# Substitutions in a minibinder against a hemerythrin domain protein

The target is the hemerythrin HHE cation binding domain protein from Eubacteriales.

Target sequence: MAYVWSKDLETGNAMIDSQHKELIEAINALLAACATGKGRAEVAKTTKFLYDYTSKHFGDEEALQLRYKYPDYANHKQYHEGFKRVVRELAEQLNKEGPTVVLVGKVNSSIAGWLINHIKREDVKVAAHVRAQGGK

Starting binder sequence: SLARLRYLQRRLRELLEYREQAKKNKAQYIRDAAFHLAQSKNPKVSADMREKYADRYKQAVEDTAWTTAMLRLAKPQKASLRRQIREAKAQ

A model of the two together, with the target as the first chain:
Amino acid sequence: MAYVWSKDLETGNAMIDSQHKELIEAINALLAACATGKGRAEVAKTTKFLYDYTSKHFGDEEALQLRYKYPDYANHKQYHEGFKRVVRELAEQLNKEGPTVVLVGKVNSSIAGWLINHIKREDVKVAAHVRAQGGK
Amino acid sequence: SLARLRYLQRRLRELLEYREQAKKNKAQYIRDAAFHLAQSKNPKVSADMREKYADRYKQAVEDTAWTTAMLRLAKPQKASLRRQIREAKAQ
Repeated sequence: MAYVWSKDLETGNAMIDSQHKELIEAINALLAACATGKGRAEVAKTTKFLYDYTSKHFGDEEALQLRYKYPDYANHKQYHEGFKRVVRELAEQLNKEGPTVVLVGKVNSSIAGWLINHIKREDVKVAAHVRAQGGK
Repeated sequence: SLARLRYLQRRLRELLEYREQAKKNKAQYIRDAAFHLAQSKNPKVSADMREKYADRYKQAVEDTAWTTAMLRLAKPQKASLRRQIREAKAQ
């Protein structure tokens, strides 16, 4: 299973777009690990990588928002904190039960689906604000 | 125990619900793929939008293939849960 990078996901900010590509690749790696019957250790490893990179990306994006005084920073940060909780909770469930069809489906909807909508609805606004404030 | 039986029955119910929704989603992805493919080749659509439709077509094809694989994977997991439920009832 692969989520295809597309022009619809481009925000126009080079750092944000590059890190979003890395997040999509990390999600694809987790889904592949679940679908190919890899052991719980490999699923845990790919889940941890996804969480760690998500935390890095959100930190970098939030720093960019603060640097350019993004007006909706507080709400945007709350979306990020909520998503990190979802990833952590799914990681725990995958460890307890293994990559069941239901749990892999939740990775699709609650991680991949959420991220794509967040990019299209919220991150485009951040990139637009940064450009308006003289950033790239 | 009774707690384990209820847990297994809940997991089976969730799997069956997932299967029904996945079948509906697959049907939609197939329709989306046909629409996006047609738009990607439509000369009345701008070149920029045709490229976006081509990307959306590729994604719909991947979603169809993924959902098909998940439905195939669900079959042995359903059988395993039903066996575990029988065993839990028999003690």

All structures and outcomes here are computed, so the verdicts reflect predictions rather than measured affinities.

## Q to L at position 77

What happens when the starting binder changes Q to L at position 77?

Result: Predicted affinity is far lower. Q77, on the binder's second helix, rests against target T100 and V101 and hydrogen bonds to the V101 backbone. The variant has no reliable bound model, but leucine's side chain cannot form that bond, which may explain the drop.

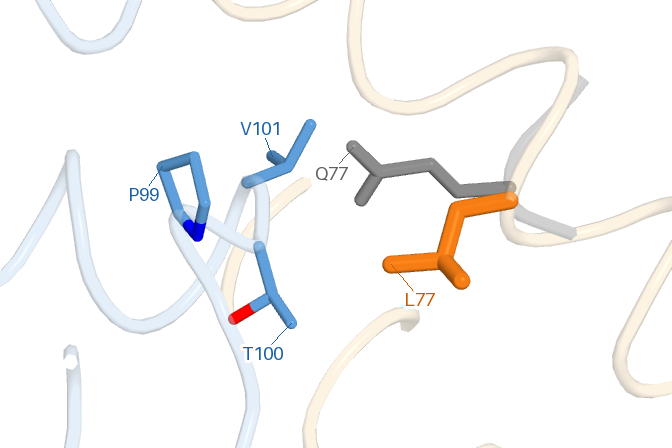
Q to L at position 77, overlaid on the earlier pose, with the old side chain gray, the new one orange and target P99, T100 and V101 blue. Dashes in these pictures mark polar contacts in a single prediction; the description keeps to bonds found in a majority of the models.

## R to I at position 11, E to Q at position 51

How does the starting binder respond to R to I at position 11 with E to Q at position 51?

Result: The design underperforms in silico. Binder R11 only grazes target E97 and T100, and binder E51 grazes target K7. Both substitutions remove a charge near an opposite one, so attraction may be lost, though the new contacts are uncertain.

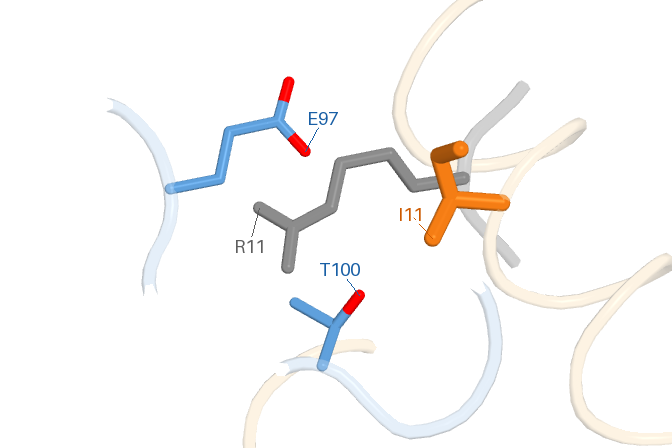
R to I at position 11, beside target E97 and T100.

## D to R at position 48, A to S at position 74

What follows from D to R at position 48 together with A to S at position 74?

Result: This design scores far below the start and cannot be placed with confidence. Binder D48 lightly touches target K7, which arginine might repel. Binder A74 sits against target V101, a nonpolar neighbor that may suit a hydroxyl poorly. Either could be responsible.

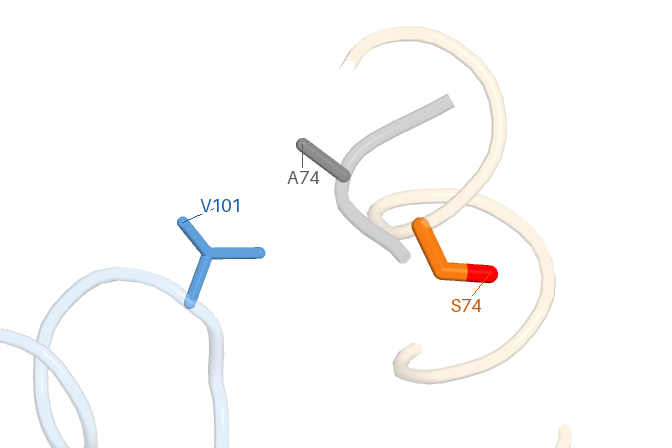
A to S at position 74, beside target V101.

## E to Q at position 14, L to F at position 15

On the binder's first helix, what do E to Q at position 14 and L to F at position 15 do?

Result: The modelled interaction gets much weaker. In the start, L15 leans on target V102, which E14 just brushes. A rigid ring may fit worse than leucine, or the lost charge may matter; no dependable structure settles it.

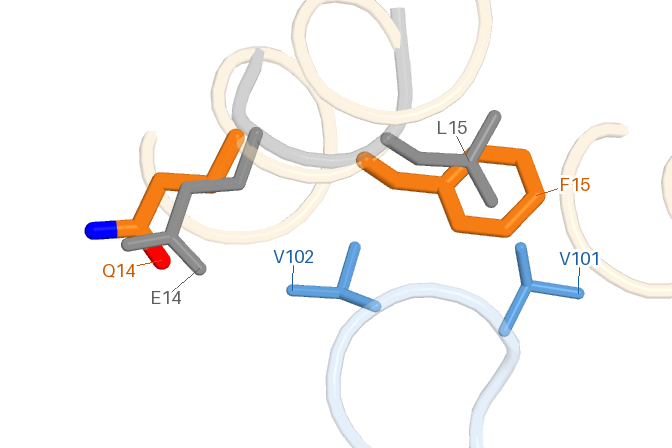
E to Q at position 14 and L to F at position 15, overlaid on the earlier pose near target V101 and V102.

## Q to I at position 59, M to V at position 70

How does a design with Q to I at position 59 and M to V at position 70 fare?

Result: It falls far below the start in predicted affinity. Binder Q59 lies against target Y3 and hydrogen bonds to the V4 backbone, while binder M70 covers target V101 and V104. The new arrangement is unclear, but isoleucine lacks the bonding amide and valine lacks methionine's reach.

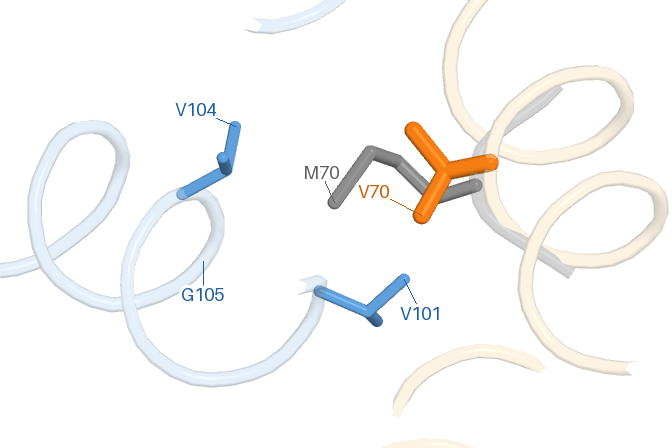
M to V at position 70, overlaid on the earlier pose near target V101, V104 and G105.

## R to S at position 11, A to W at position 74

What about R to S at position 11 with A to W at position 74?

Result: The pair greatly underperforms the start in silico, with no trustworthy placement. Tryptophan may be too large where binder A74 meets target V101, although losing binder R11's light contact with target E97 and T100 could contribute.

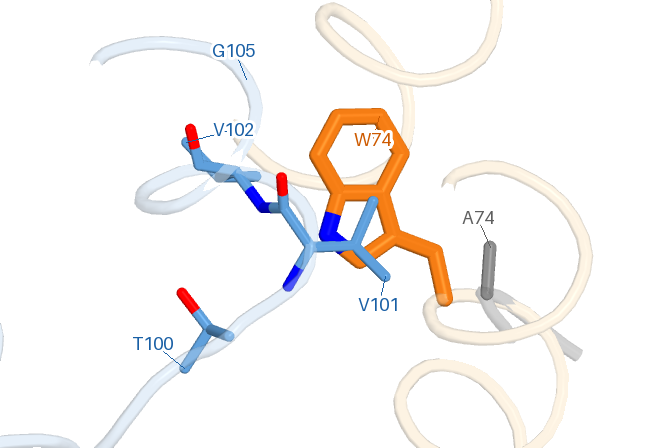
A to W at position 74, overlaid on the earlier pose near target T100, V101, V102 and G105.

## W to A at position 66

What is the effect of W to A at position 66?

Result: Predicted affinity is about unchanged, and the start remains the current lead. Binder W66 spans target L31, A35 and V104, whereas A66 contacts target M1. Meanwhile, binder Y7 and R11 settle against target E97, with R11 forming a salt bridge. These gains may offset the missing ring.

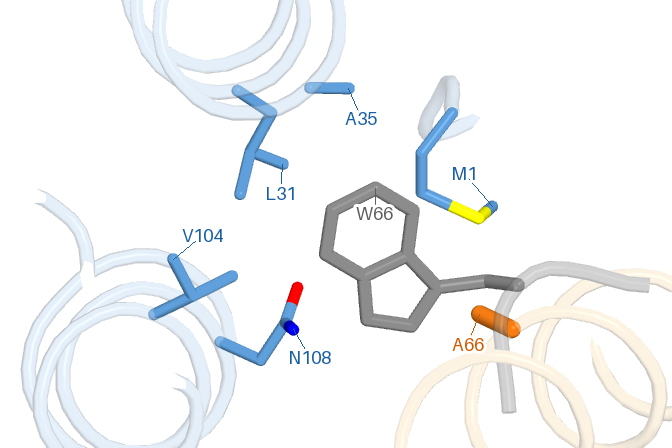
W to A at position 66, among target M1, L31, A35, V104 and N108.

## Y to T at position 18, Q to E at position 77

Where do Y to T at position 18 and Q to E at position 77 leave the binder?

Result: The design scores far above the start and becomes the current lead. Binder Y18 rests on target V101, while T18 only skims V101 and V102. Binder E77 keeps glutamine's contacts with target T100 and V101, including the backbone hydrogen bond. A carboxylate may accept that bond more strongly, but neither substitution is tested alone.

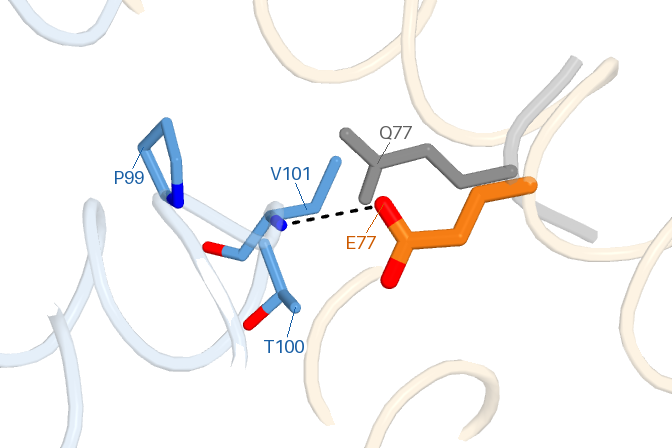
Q to E at position 77, beside target P99, T100 and V101.

## E to K at positions 51 and 77

What if the current lead takes E to K at both positions 51 and 77?

Result: The modelled interaction becomes far weaker, and its geometry is uncertain. Lysine cannot accept the hydrogen bond that binder E77 appears to take from the target V101 backbone. At position 51, it may also repel target K7, which glutamate lightly touches.

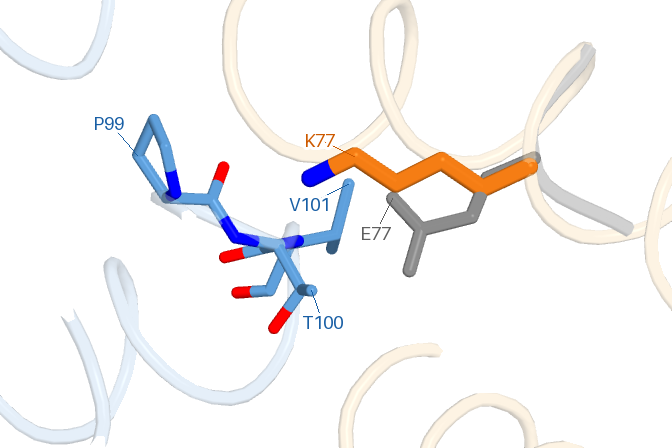
E to K at position 77, overlaid on the earlier pose near target P99, T100 and V101.

## A to L at position 74

How does A to L at position 74 compare with the current lead?

Result: It scores far below, yielding no convincing complex. Leucine is nonpolar like the alanine that meets target V101, so size is the likely problem. That fits the tryptophan design, while the serine design would need another explanation, such as polarity or its partner substitution.

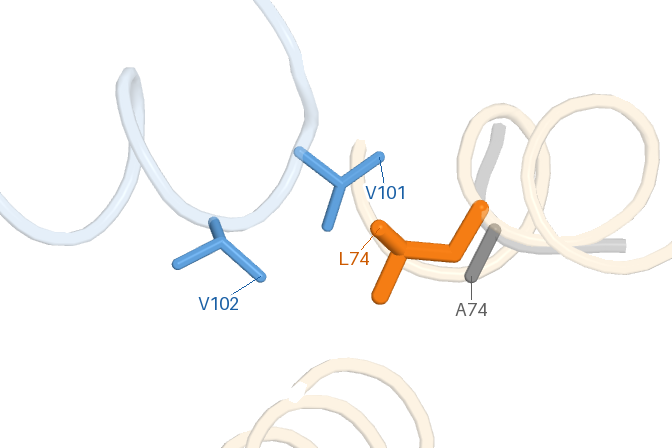
A to L at position 74, overlaid on the earlier pose near target V101 and V102.

## E to F at position 14

What does E to F at position 14 do?

Result: Predicted affinity is much lower. In the current lead, binder E14 lies against target V102. The variant's contacts cannot be assigned reliably, but the ring may fit poorly there, or the negative charge may be useful.

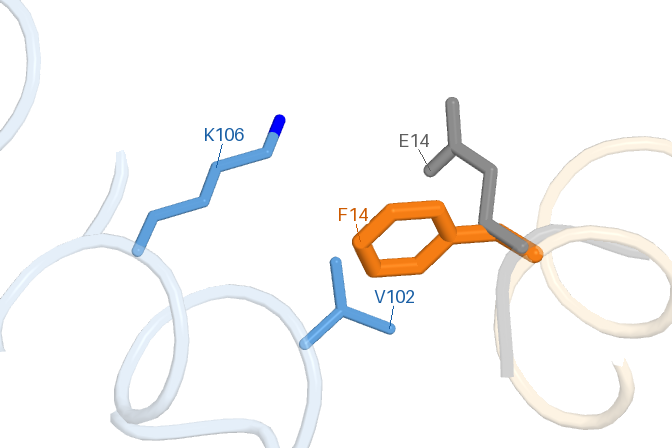
E to F at position 14, overlaid on the earlier pose near target V102 and K106.

## E to M at position 77

How does the binder take E to M at position 77?

Result: It underperforms the current lead by a wide margin in silico, without a clear binding mode. Methionine could plausibly reach target T100 and V101 but is a poor replacement in the backbone hydrogen bond. As with leucine, packing alone seems insufficient.

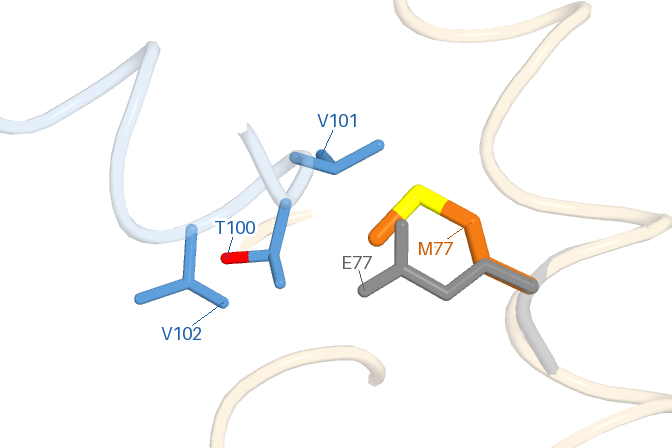
E to M at position 77, overlaid on the earlier pose near target T100, V101 and V102.

## E to A at position 62

What comes of E to A at position 62?

Result: The design scores about level with the current lead, and the substitution is not kept. Binder E62 has only glancing contact with target M1 and A2, as does A62, which also brushes target V4. Binder L73 gains contact with target A35. Position 62 appears peripheral.

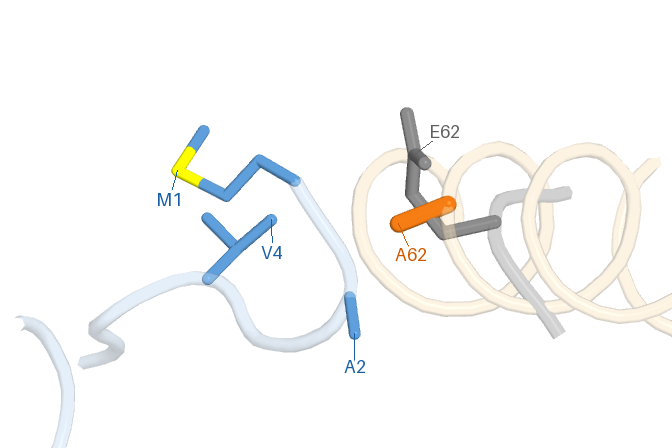
E to A at position 62, beside target M1, A2 and V4.

## K to R at position 52

What happens with K to R at position 52?

Result: Predicted affinity is higher, making this design the current lead. Binder K52 lies against target D8 and forms a salt bridge with it. R52 keeps the bridge and rests on target K7, which gains its own salt bridge to binder D48. Arginine's broader charged group may help organize this network.

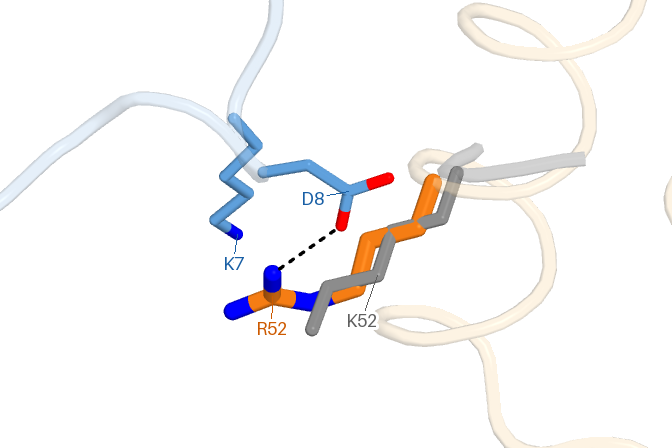
K to R at position 52, beside target K7 and D8.

## R to Q at position 52, M to R at position 70

How do R to Q at position 52 and M to R at position 70 fare together?

Result: The modelled interaction gets far weaker, leaving no credible bound structure. Glutamine cannot keep the salt bridge to target D8, and arginine brings a charge to where methionine covers target V101 and V104. Both are plausible costs.

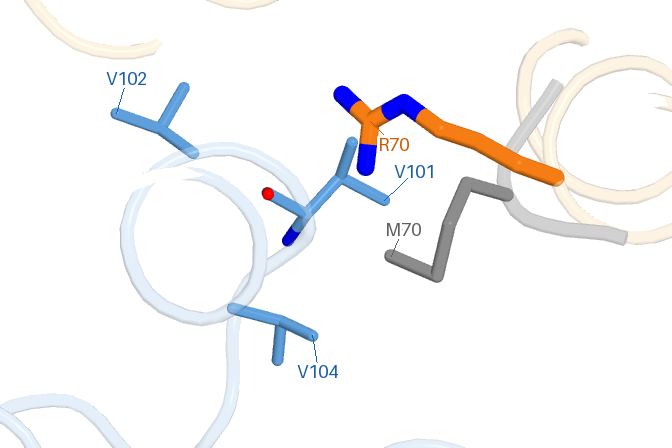
M to R at position 70, overlaid on the earlier pose near target V101, V102 and V104.

## T to Y at position 18, A to K at position 69

What follows from T to Y at position 18 with A to K at position 69?

Result: The design outperforms the current lead in silico and replaces it. Binder T18, by now resting on target V102, gives way to a tyrosine against V101. Binder A69 has no consistent partner, whereas K69 reaches target A35, perhaps through its hydrocarbon stem. The gain could come from either or both.

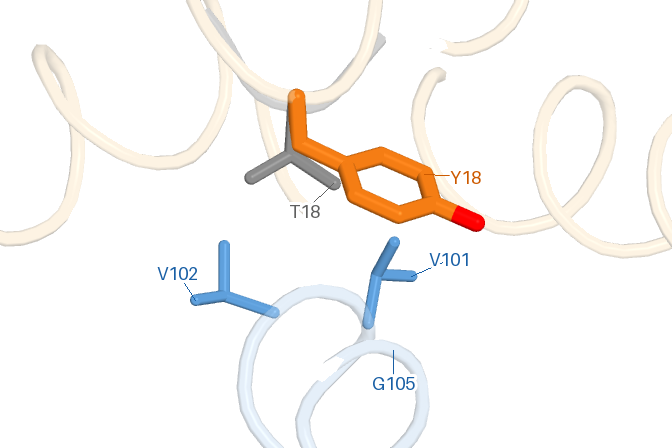
T to Y at position 18, beside target V101, V102 and G105.

## R to N at position 56, E to Y at position 77

What about R to N at position 56 with E to Y at position 77?

Result: This pair scores far below the current lead, and its placement is doubtful. Neutral asparagine cannot replace binder R56's salt bridge to target D8. Tyrosine may be too bulky to reproduce binder E77's hydrogen bond to the target V101 backbone.

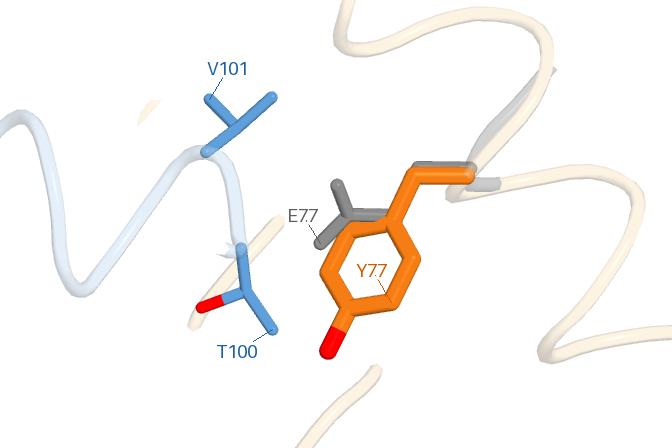
E to Y at position 77, overlaid on the earlier pose near target T100 and V101.

## D to S at position 55

What is the effect of D to S at position 55?

Result: Predicted affinity holds roughly steady, and the current lead keeps D55. The aspartate contacts target S6 and hydrogen bonds to the K7 backbone, while serine merely grazes S6. The contacts do not explain why this loss costs so little.

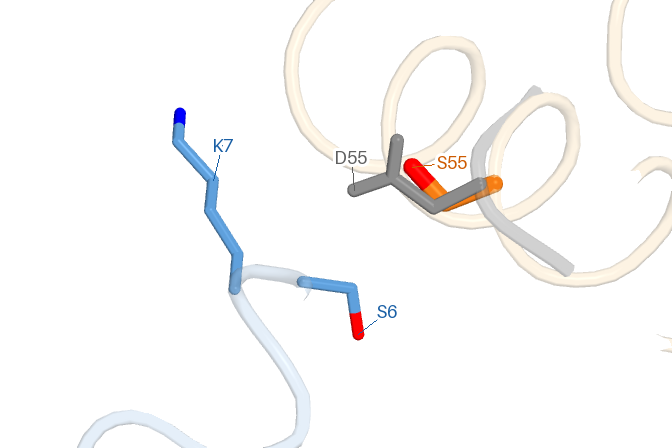
D to S at position 55, beside target S6 and K7.

## The overall best design

The best design has far higher predicted affinity than the start and a confidently modelled interface. It carries K to R at position 52, A to K at position 69 and Q to E at position 77, with position 18 back at tyrosine.

Final binder sequence: SLARLRYLQRRLRELLEYREQAKKNKAQYIRDAAFHLAQSKNPKVSADMRERYADRYKQAVEDTAWTTKMLRLAKPEKASLRRQIREAKAQ

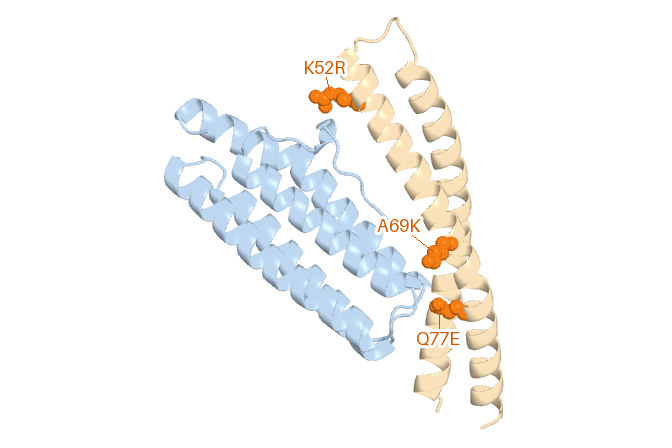
The whole final complex, with the target pale blue, the binder pale orange and side chains that differ from the start as orange spheres.

## What this target wants from a binder

The predictions favor close packing around target V101, V102 and V104, supplied by binder E14, L15, Y18, M70 and a small A74. Beside these, they favor a hydrogen bond acceptor at position 77 that fits against the target V101 backbone, with glutamate in the best designs.

At target K7 and D8, they favor complementary charges: acidic binder residues at 48 and 51, and arginines at 52 and 56. Binder Q59 adds a hydrogen bond to the target V4 backbone. Of this group, only position 52 is tested alone. Binder K69 adds contact with target A35, while D55, E62 and W66 can each be shortened with little predicted effect.

The predictions argue against nonpolar residues at 77, extra bulk at 74 and phenylalanine at 14. Less directly, paired substitutions also discourage a ring at 15, a short or charged residue at 70, and removing or reversing the charges that face target K7 and D8.